Researcher: The target is the 2'-5' RNA ligase of Cnuella takakiae, or possibly one domain of it: MYYIAHVLPPELDTPIQRIKEDLHQRFGCAVGLKSPAHITLLPPFWLAPDKEPLLRSDLKQLAARIAPFPLHTKGFDSFGKRTFFVALEDSAALQQLKVQADDLFTGNPAFGLKKEVRPFHPHVTLATRDIKPSDFVAAWNLYQDQQLVDTWQANTVSLLRHNGRKWDVVATEGFGGS

The starting design is a 76-residue minibinder: MKLFELFKEIMKENPDLTVEYNGKTYTIDEIESFSENQRLAIMFMFVVKNSTIEEFGQALARVMFDEYGLDELEAL

Computed backbone of the complex, before any changes:
Amino acid sequence: MYYIAHVLPPELDTPIQRIKEDLHQRFGCAVGLKSPAHITLLPPFWLAPDKEPLLRSDLKQLAARIAPFPLHTKGFDSFGKRTFFVALEDSAALQQLKVQADDLFTGNPAFGLKKEVRPFHPHVTLATRDIKPSDFVAAWNLYQDQQLVDTWQANTVSLLRHNGRKWDVVATEGFGGS
Amino acid sequence: MKLFELFKEIMKENPDLTVEYNGKTYTIDEIESFSENQRLAIMFMFVVKNSTIEEFGQALARVMFDEYGLDELEAL
Repeated sequence: MYYIAHVLPPELDTPIQRIKEDLHQRFGCAVGLKSPAHITLLPPFWLAPDKEPLLRSDLKQLAARIAPFPLHTKGFDSFGKRTFFVALEDSAALQQLKVQADDLFTGNPAFGLKKEVRPFHPHVTLATRDIKPSDFVAAWNLYQDQQLVDTWQANTVSLLRHNGRKWDVVATEGFGGS
Repeated sequence: MKLFELFKEIMKENPDLTVEYNGKTYTIDEIESFSENQRLAIMFMFVVKNSTIEEFGQALARVMFDEYGLDELEAL
């Protein structure tokens, strides 16, 4: 099992992990702690492990086509009462990264992937699946008025692989001109 | 649930395959009685552990993602 993401740099990851730890301490949310802070480009898919070198090769090819671009957080938001996340300001460059990632990976017949037909809603997940609906309201009231207003350069794309316990970053490629 | 119906068909057609989660082996009847979240975790780990069985991995992963979305699978 694999997915493709932009993994946030340490200066953004550290405060996001502190929020995940606070959600864990207050509400028992643990699943968000299994991964670094990231923005998903290609959702989880299955691929035979012997084809991983092809994924790594295409990841390099994708990264070489993308120039670094700024990203901005927009506070907190949710998908219903099930997923709590850090929202992002609109980015045309992030949309283009998504389009090029889809075209490259779904265009490779070795992978047997289909384009996602659901809309692209880029976000940084804090908690999902393991927050009770009543605890969601408490978490929302705690964080909704807090500003997480951060800016960083998106300069990498990463391949993640599930090791049977958690998701590991197994490859990271720098964008072109970075 | 389309995912669990597909999973049952695969297990029916492959009686030598076992469903293991956290060191325990489960029957399909036991898994059917579990919560939706527990069933998803078990089926996900089946796909991860049987990664050399290409005919099942891609089919299960596609249906799994269509039903649960990216955030739920990334949290497993």

Where does it sit?

Modeller: Binder helices 3 and 4 lie against the target's M1, W46 and H162, with binder F65 on target P43, E116 and R118. Helix 5 reaches target Y3, T40, P44 and H123, near the positively charged R82 and R129. Every verdict on binding is a prediction drawn from a modelled interface, and the structures too are computed rather than measured.

Researcher: Each round makes substitutions in the baseline, the best binder design so far. What does M45F/G57K do?

Modeller: It scores far below the starting design. Binder M45 rests on target G164, and G57 grazes target W46. Both substitutions add bulk, but the variant has no reliable placement, so its contacts cannot show which is responsible.

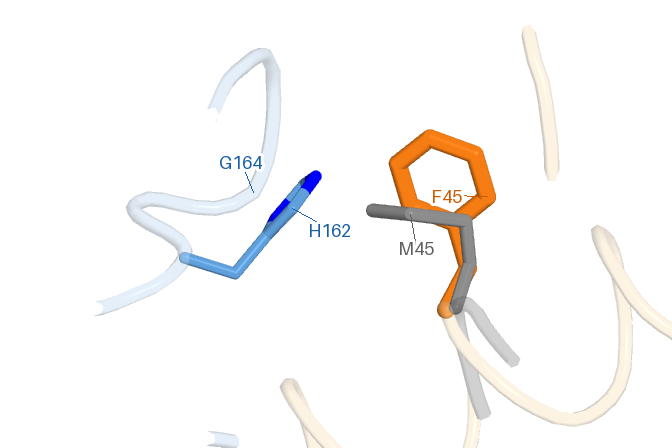
M45F, overlaid on the earlier pose, near target H162 and G164, with the old side chain gray, the new one orange and target residues blue. Here and below, any dashes link polar atoms that lie close in one sampled model; the text follows the consensus of the predictions, so the two can differ.

Researcher: And G57Y/D66E?

Modeller: That is a much poorer predicted binder, again without a trustworthy pose. In the baseline, binder G57 and D66 only brush target W46 and R118, respectively. There may be little room for a ring at 57, though the longer acid at 66 could also matter.

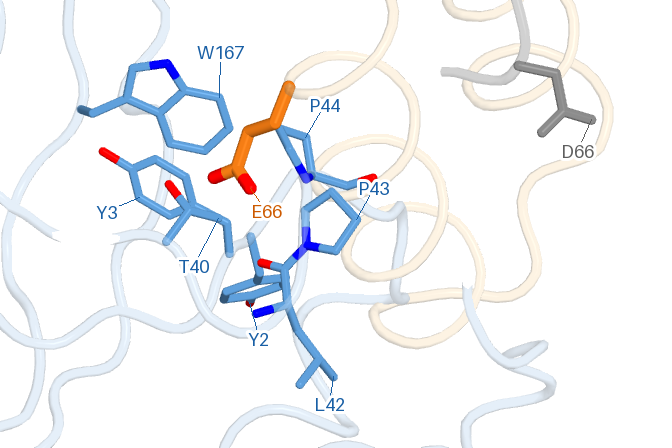
D66E, overlaid on the earlier pose, with target Y3, T40, P43, P44 and W167.

Researcher: What about Q58F/A75Y?

Modeller: It falls far below the baseline. Binder Q58 lies against target W46 and A75 against target V31. Aromatic rings might overfill either spot, but the prediction gives no dependable arrangement in which to check.

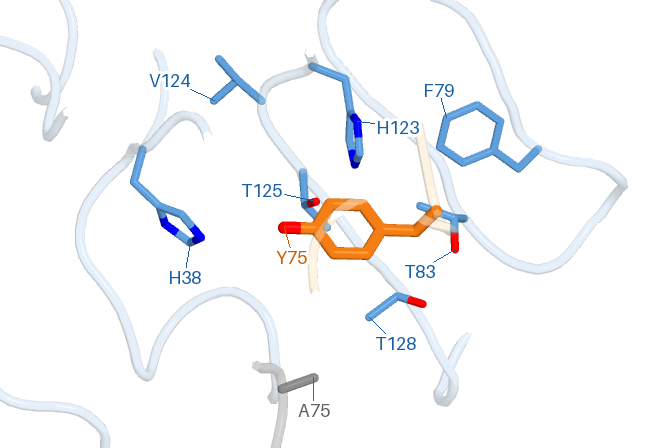
A75Y, overlaid on the earlier pose, with target H38, F79, T83, H123 and T128.

Researcher: How does N37D/F65Y/E74I fare?

Modeller: It scores far above the baseline and replaces it. Binder N37 hardly reaches target R82 and R129, whereas D37 forms salt bridges with both. Y65 keeps the phenylalanine's packing and adds a hydrogen bond to target E116. I74 gives up the glutamate's hydrogen bonds to target H38 and T40 but still fits against Y3, T40 and P44, perhaps sparing the cost of burying a charge. Binder D66 also gains a salt bridge to target R118. No single substitution can claim the gain.

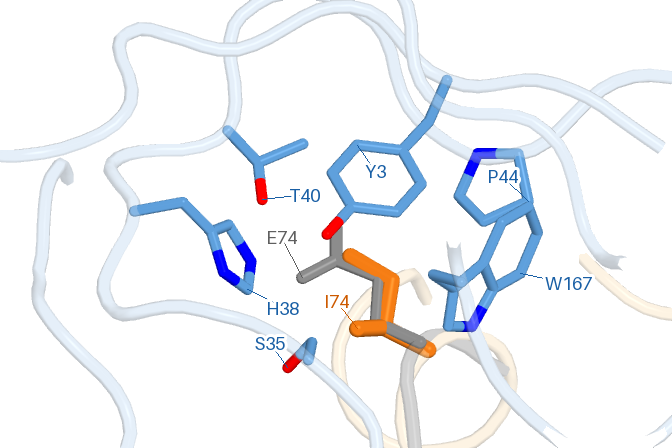
E74I among target Y3, H38, T40, P44 and W167.

Researcher: With those carried forward, what comes of F44K/N50F/Q58S?

Modeller: A far poorer predicted binder, with no convincing pose. Binder F44 nestles against target M1, H162 and W167, a largely nonpolar patch that would plausibly suit lysine badly. Binder N50 and Q58, both beside target W46, change too, so the cause stays uncertain.

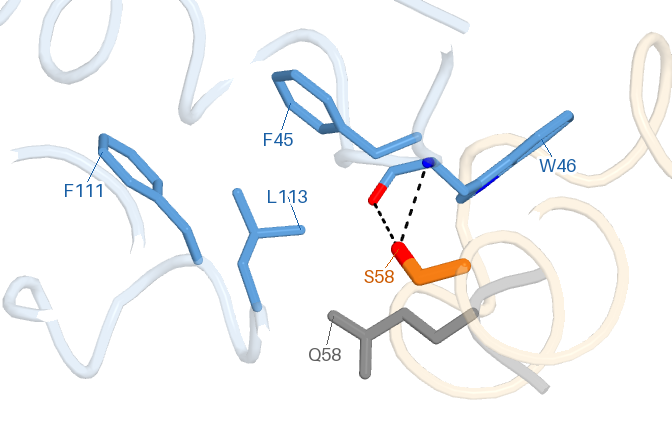
Q58S near target F45, W46, F111 and L113.

Researcher: And M45K/N50Y/L76Y?

Modeller: This scores well below the baseline, a large drop. Binder M45 packs against target H162 and G164, while K45 only skims G164. Y50 stays marginal at target W46. Y76 adds packing and a hydrogen bond to target R129, but binder D37 loses its salt bridge there and V48 leaves target H162. Thinner nonpolar packing may outweigh the additions.

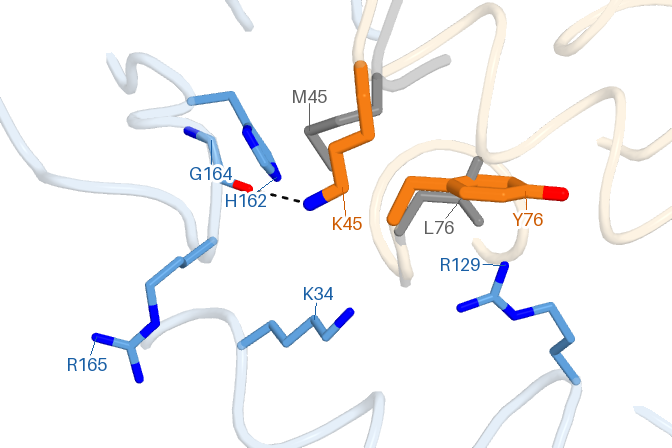
L76Y and M45K with target K34, R129, H162, G164 and R165.

Researcher: What does M45F/L70E give?

Modeller: A better predicted binder, which becomes the baseline. Binder F45 keeps the methionine's contact with target H162, though not G164. E70 preserves the leucine's packing on target T40 and P43 and adds a hydrogen bond to T40, which may help offset D37 losing its salt bridge to target R129. Since M45F is tolerated here, suspicion for the first round shifts toward G57K, although the background differs.

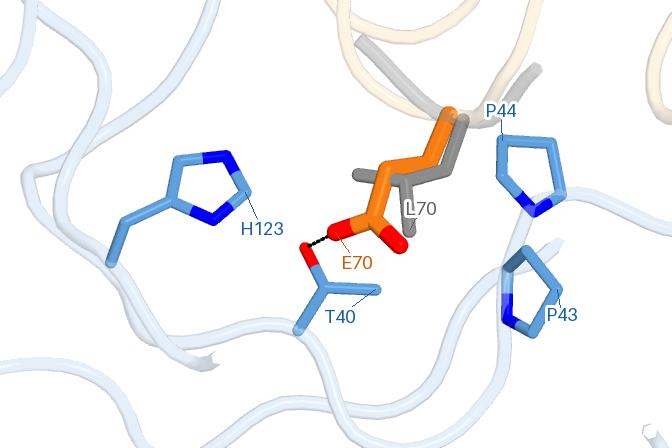
L70E beside target T40, P43, P44 and H123.

Researcher: How about I53G/G57K/A75S?

Modeller: The variant lands far below the new baseline. Binder K57 now packs against target W46, but G53 loses the isoleucine's faint touch there, and S75 loses the alanine's contacts with target V31 and R129. Binder D37 and E72 also shed bonds to R129, so the hold around that arginine appears looser.

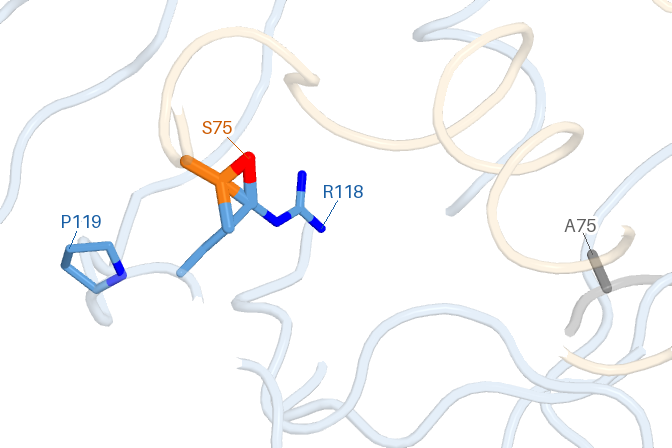
A75S, with the old binder overlaid on the new pose, and target R118 and P119.

Researcher: And Q58E/D66P/L73P?

Modeller: Predicted binding is far poorer, and no pose is credible. The replaced binder residues pack on target W46, pair with R118 and rest on P44, respectively. Proline lacks the backbone hydrogen that a helix needs, so placing it in helices 4 and 5 may distort both.

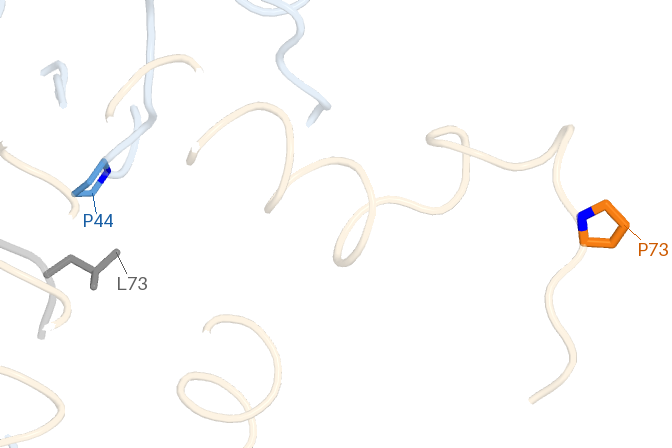
L73P, overlaid on the earlier pose, beside target P44.

Researcher: What happens with S51K/G57K?

Modeller: It scores far below the baseline. Binder position 51 loses the serine's contact with target P49, while K57 leans on target W46. Binder E54 loses its salt bridge to the target's K51, and E70 its hydrogen bond to target T40. Adding positive charge near a target lysine could contribute.

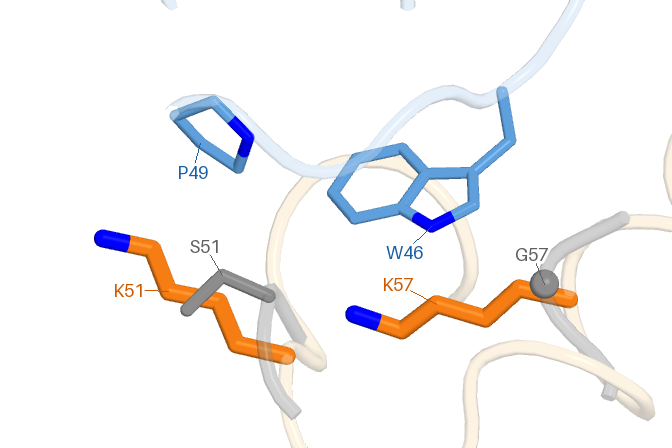
G57K and S51K with target W46 and P49.

Researcher: What about L3A/K49L/V63A?

Modeller: This one scores above the baseline and is carried forward. None of these binder positions has a steady target contact beforehand, and afterwards only L49 grazes target G164. Binder Q58 trades packing on target W46 for a hydrogen bond to its backbone. The contacts do not really explain the gain, which may be indirect.

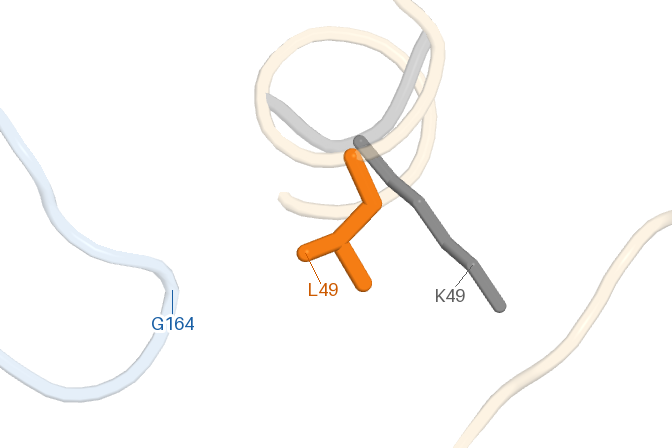
K49L near target G164.

Researcher: And Q38D/R39Q/G57K?

Modeller: It is a far poorer predicted binder. Binder positions 38 and 39 make no lasting target contact before or after, and K57 again presses on target W46. The binder shifts, D37 loses its bonds to target R82 and R129, and F45 leaves target H162. G57K recurs in large drops, suggesting that lysine crowds the site, but it never appears alone.

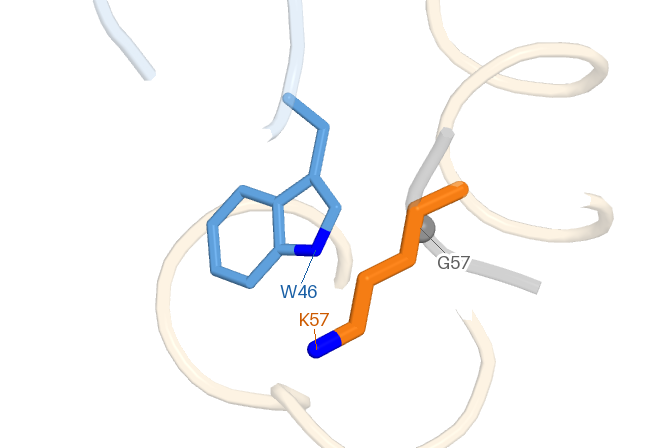
G57K beside target W46.

Researcher: How does Y65D/E72W do?

Modeller: It comes in far below the baseline, with no reliable placement. Binder Y65 packs on target P43 and hydrogen-bonds to E116 and R118, while E72 forms salt bridges with target R82 and R129. Aspartate would remove the ring and put an acid near E116, and tryptophan cannot pair with the arginines by charge. Either could be costly.

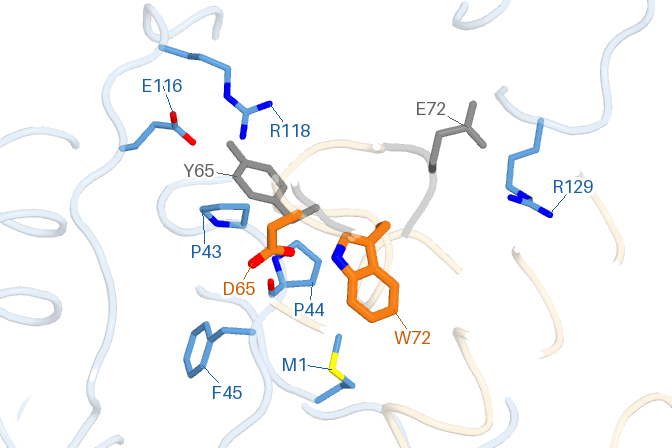
Y65D and E72W, overlaid on the earlier pose, with target P43, E116, R118 and R129.

Researcher: What of E70V/E72V/I74L?

Modeller: The result is a poorer predicted binder. Binder V70 keeps its packing but cannot hydrogen-bond to target T40. V72 still touches target R129 but loses the salt bridges to it and R82. L74 swaps contact with T40 for target H38 and W167. The extra nonpolar contact apparently does not repay the lost polar bonds.

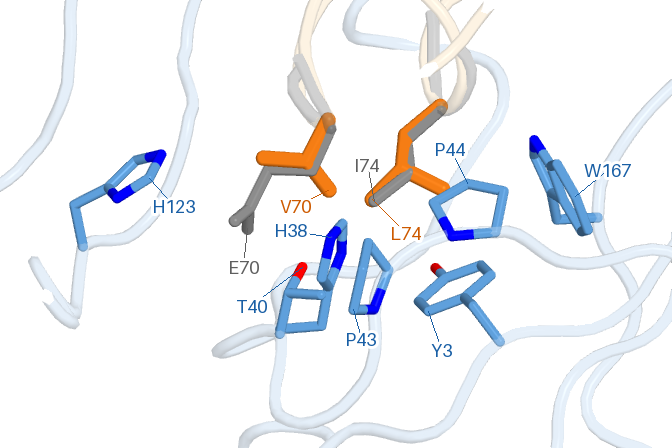
I74L and E70V with target Y3, H38, T40, P43, P44 and W167.

Researcher: And F44W/D66E/E70R?

Modeller: That scores far below the baseline. Binder W44 keeps the phenylalanine's partners, but E66 loses the aspartate's salt bridge to target R118. R70 gives up the hydrogen bond to target T40 and pairs with E116, while sitting near the like-charged R118. The pose moves, and binder F45 and V48 leave target H162. Repulsion and added bulk are both possible causes.

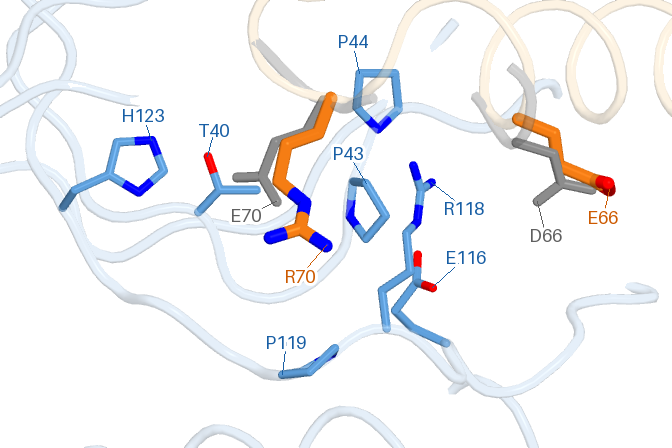
E70R and D66E with target T40, P43, E116 and R118.

Researcher: What does E54K/L73M change?

Modeller: It scores about level with the baseline, which stays in place. Binder K54 touches target W46 more lightly than the glutamate does, while M73 keeps the leucine's contact with target P44 and also reaches M1. The effects may be small or may cancel.

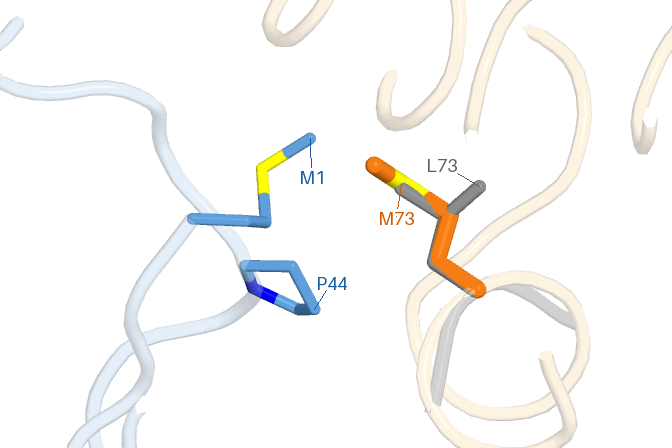
L73M with target M1 and P44.

Researcher: And R62M/E72Q/I74L?

Modeller: Its predicted binding is poorer. Binder M62 removes a positive charge near target R118 and packs on K114, and L74 adds contact with target H38 and W167. Q72, however, keeps only a hydrogen bond to target R82 in place of the salt bridges to R82 and R129. The lost charge is a plausible cause, but I74L also accompanies E72V in the earlier decline, so the effects cannot be separated.

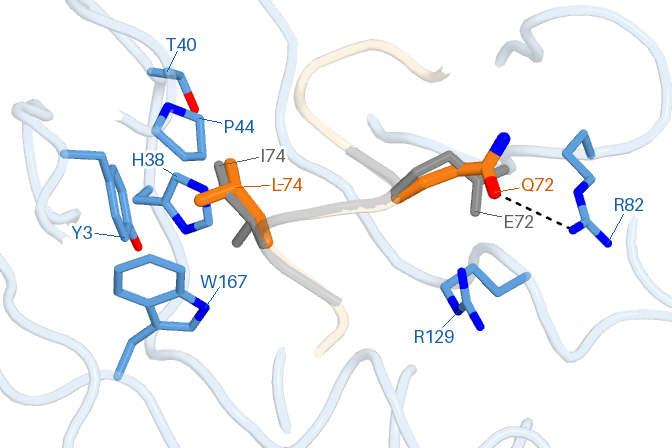
I74L and E72Q with target Y3, H38, T40, P44, R82, R129 and W167.

Researcher: Which design is best overall?

Modeller: The one carrying L3A/N37D/M45F/K49L/V63A/F65Y/L70E/E74I, which has a confidently predicted interface and scores far above the start: MKAFELFKEIMKENPDLTVEYNGKTYTIDEIESFSEDQRLAIMFFFVVLNSTIEEFGQALARAMYDEYGEDELIAL

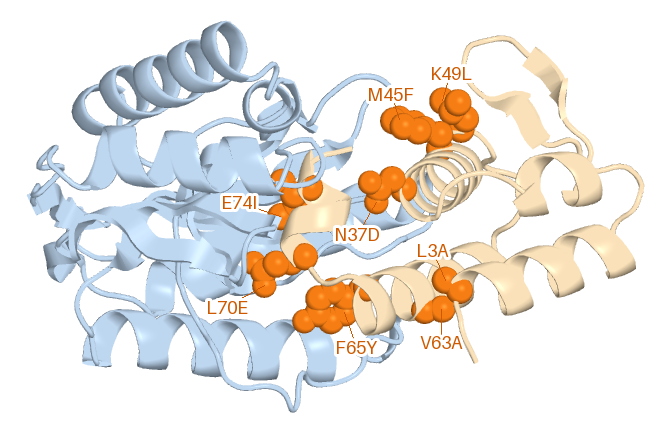
The final complex, with the target pale blue, the binder pale orange and the side chains that differ from the start as orange spheres.

Researcher: So what does this target want from a binder?

Modeller: The predictions favor acids at binder 37 and 72 facing target R82 and R129, and aspartate at 66 facing R118. They favor hydrogen bonds from binder Y65 to target E116 and R118, and from E70 to target T40. Binder D71, never varied, bonds to target H123 and T125.

Nonpolar side chains carry the rest: binder F44, F45, V47 and V48 across target M1, W46, H162 and W167, leucine or methionine at 73 on target P44, isoleucine at 74 by target Y3, and alanine at 75 on target V31.

The predictions argue against enlarging binder G57, placing lysine at 44 or 45 or arginine at 70, removing the charge at 72, and putting proline in the contact helices. Because the substitutions come in groups, each of these preferences is an inference.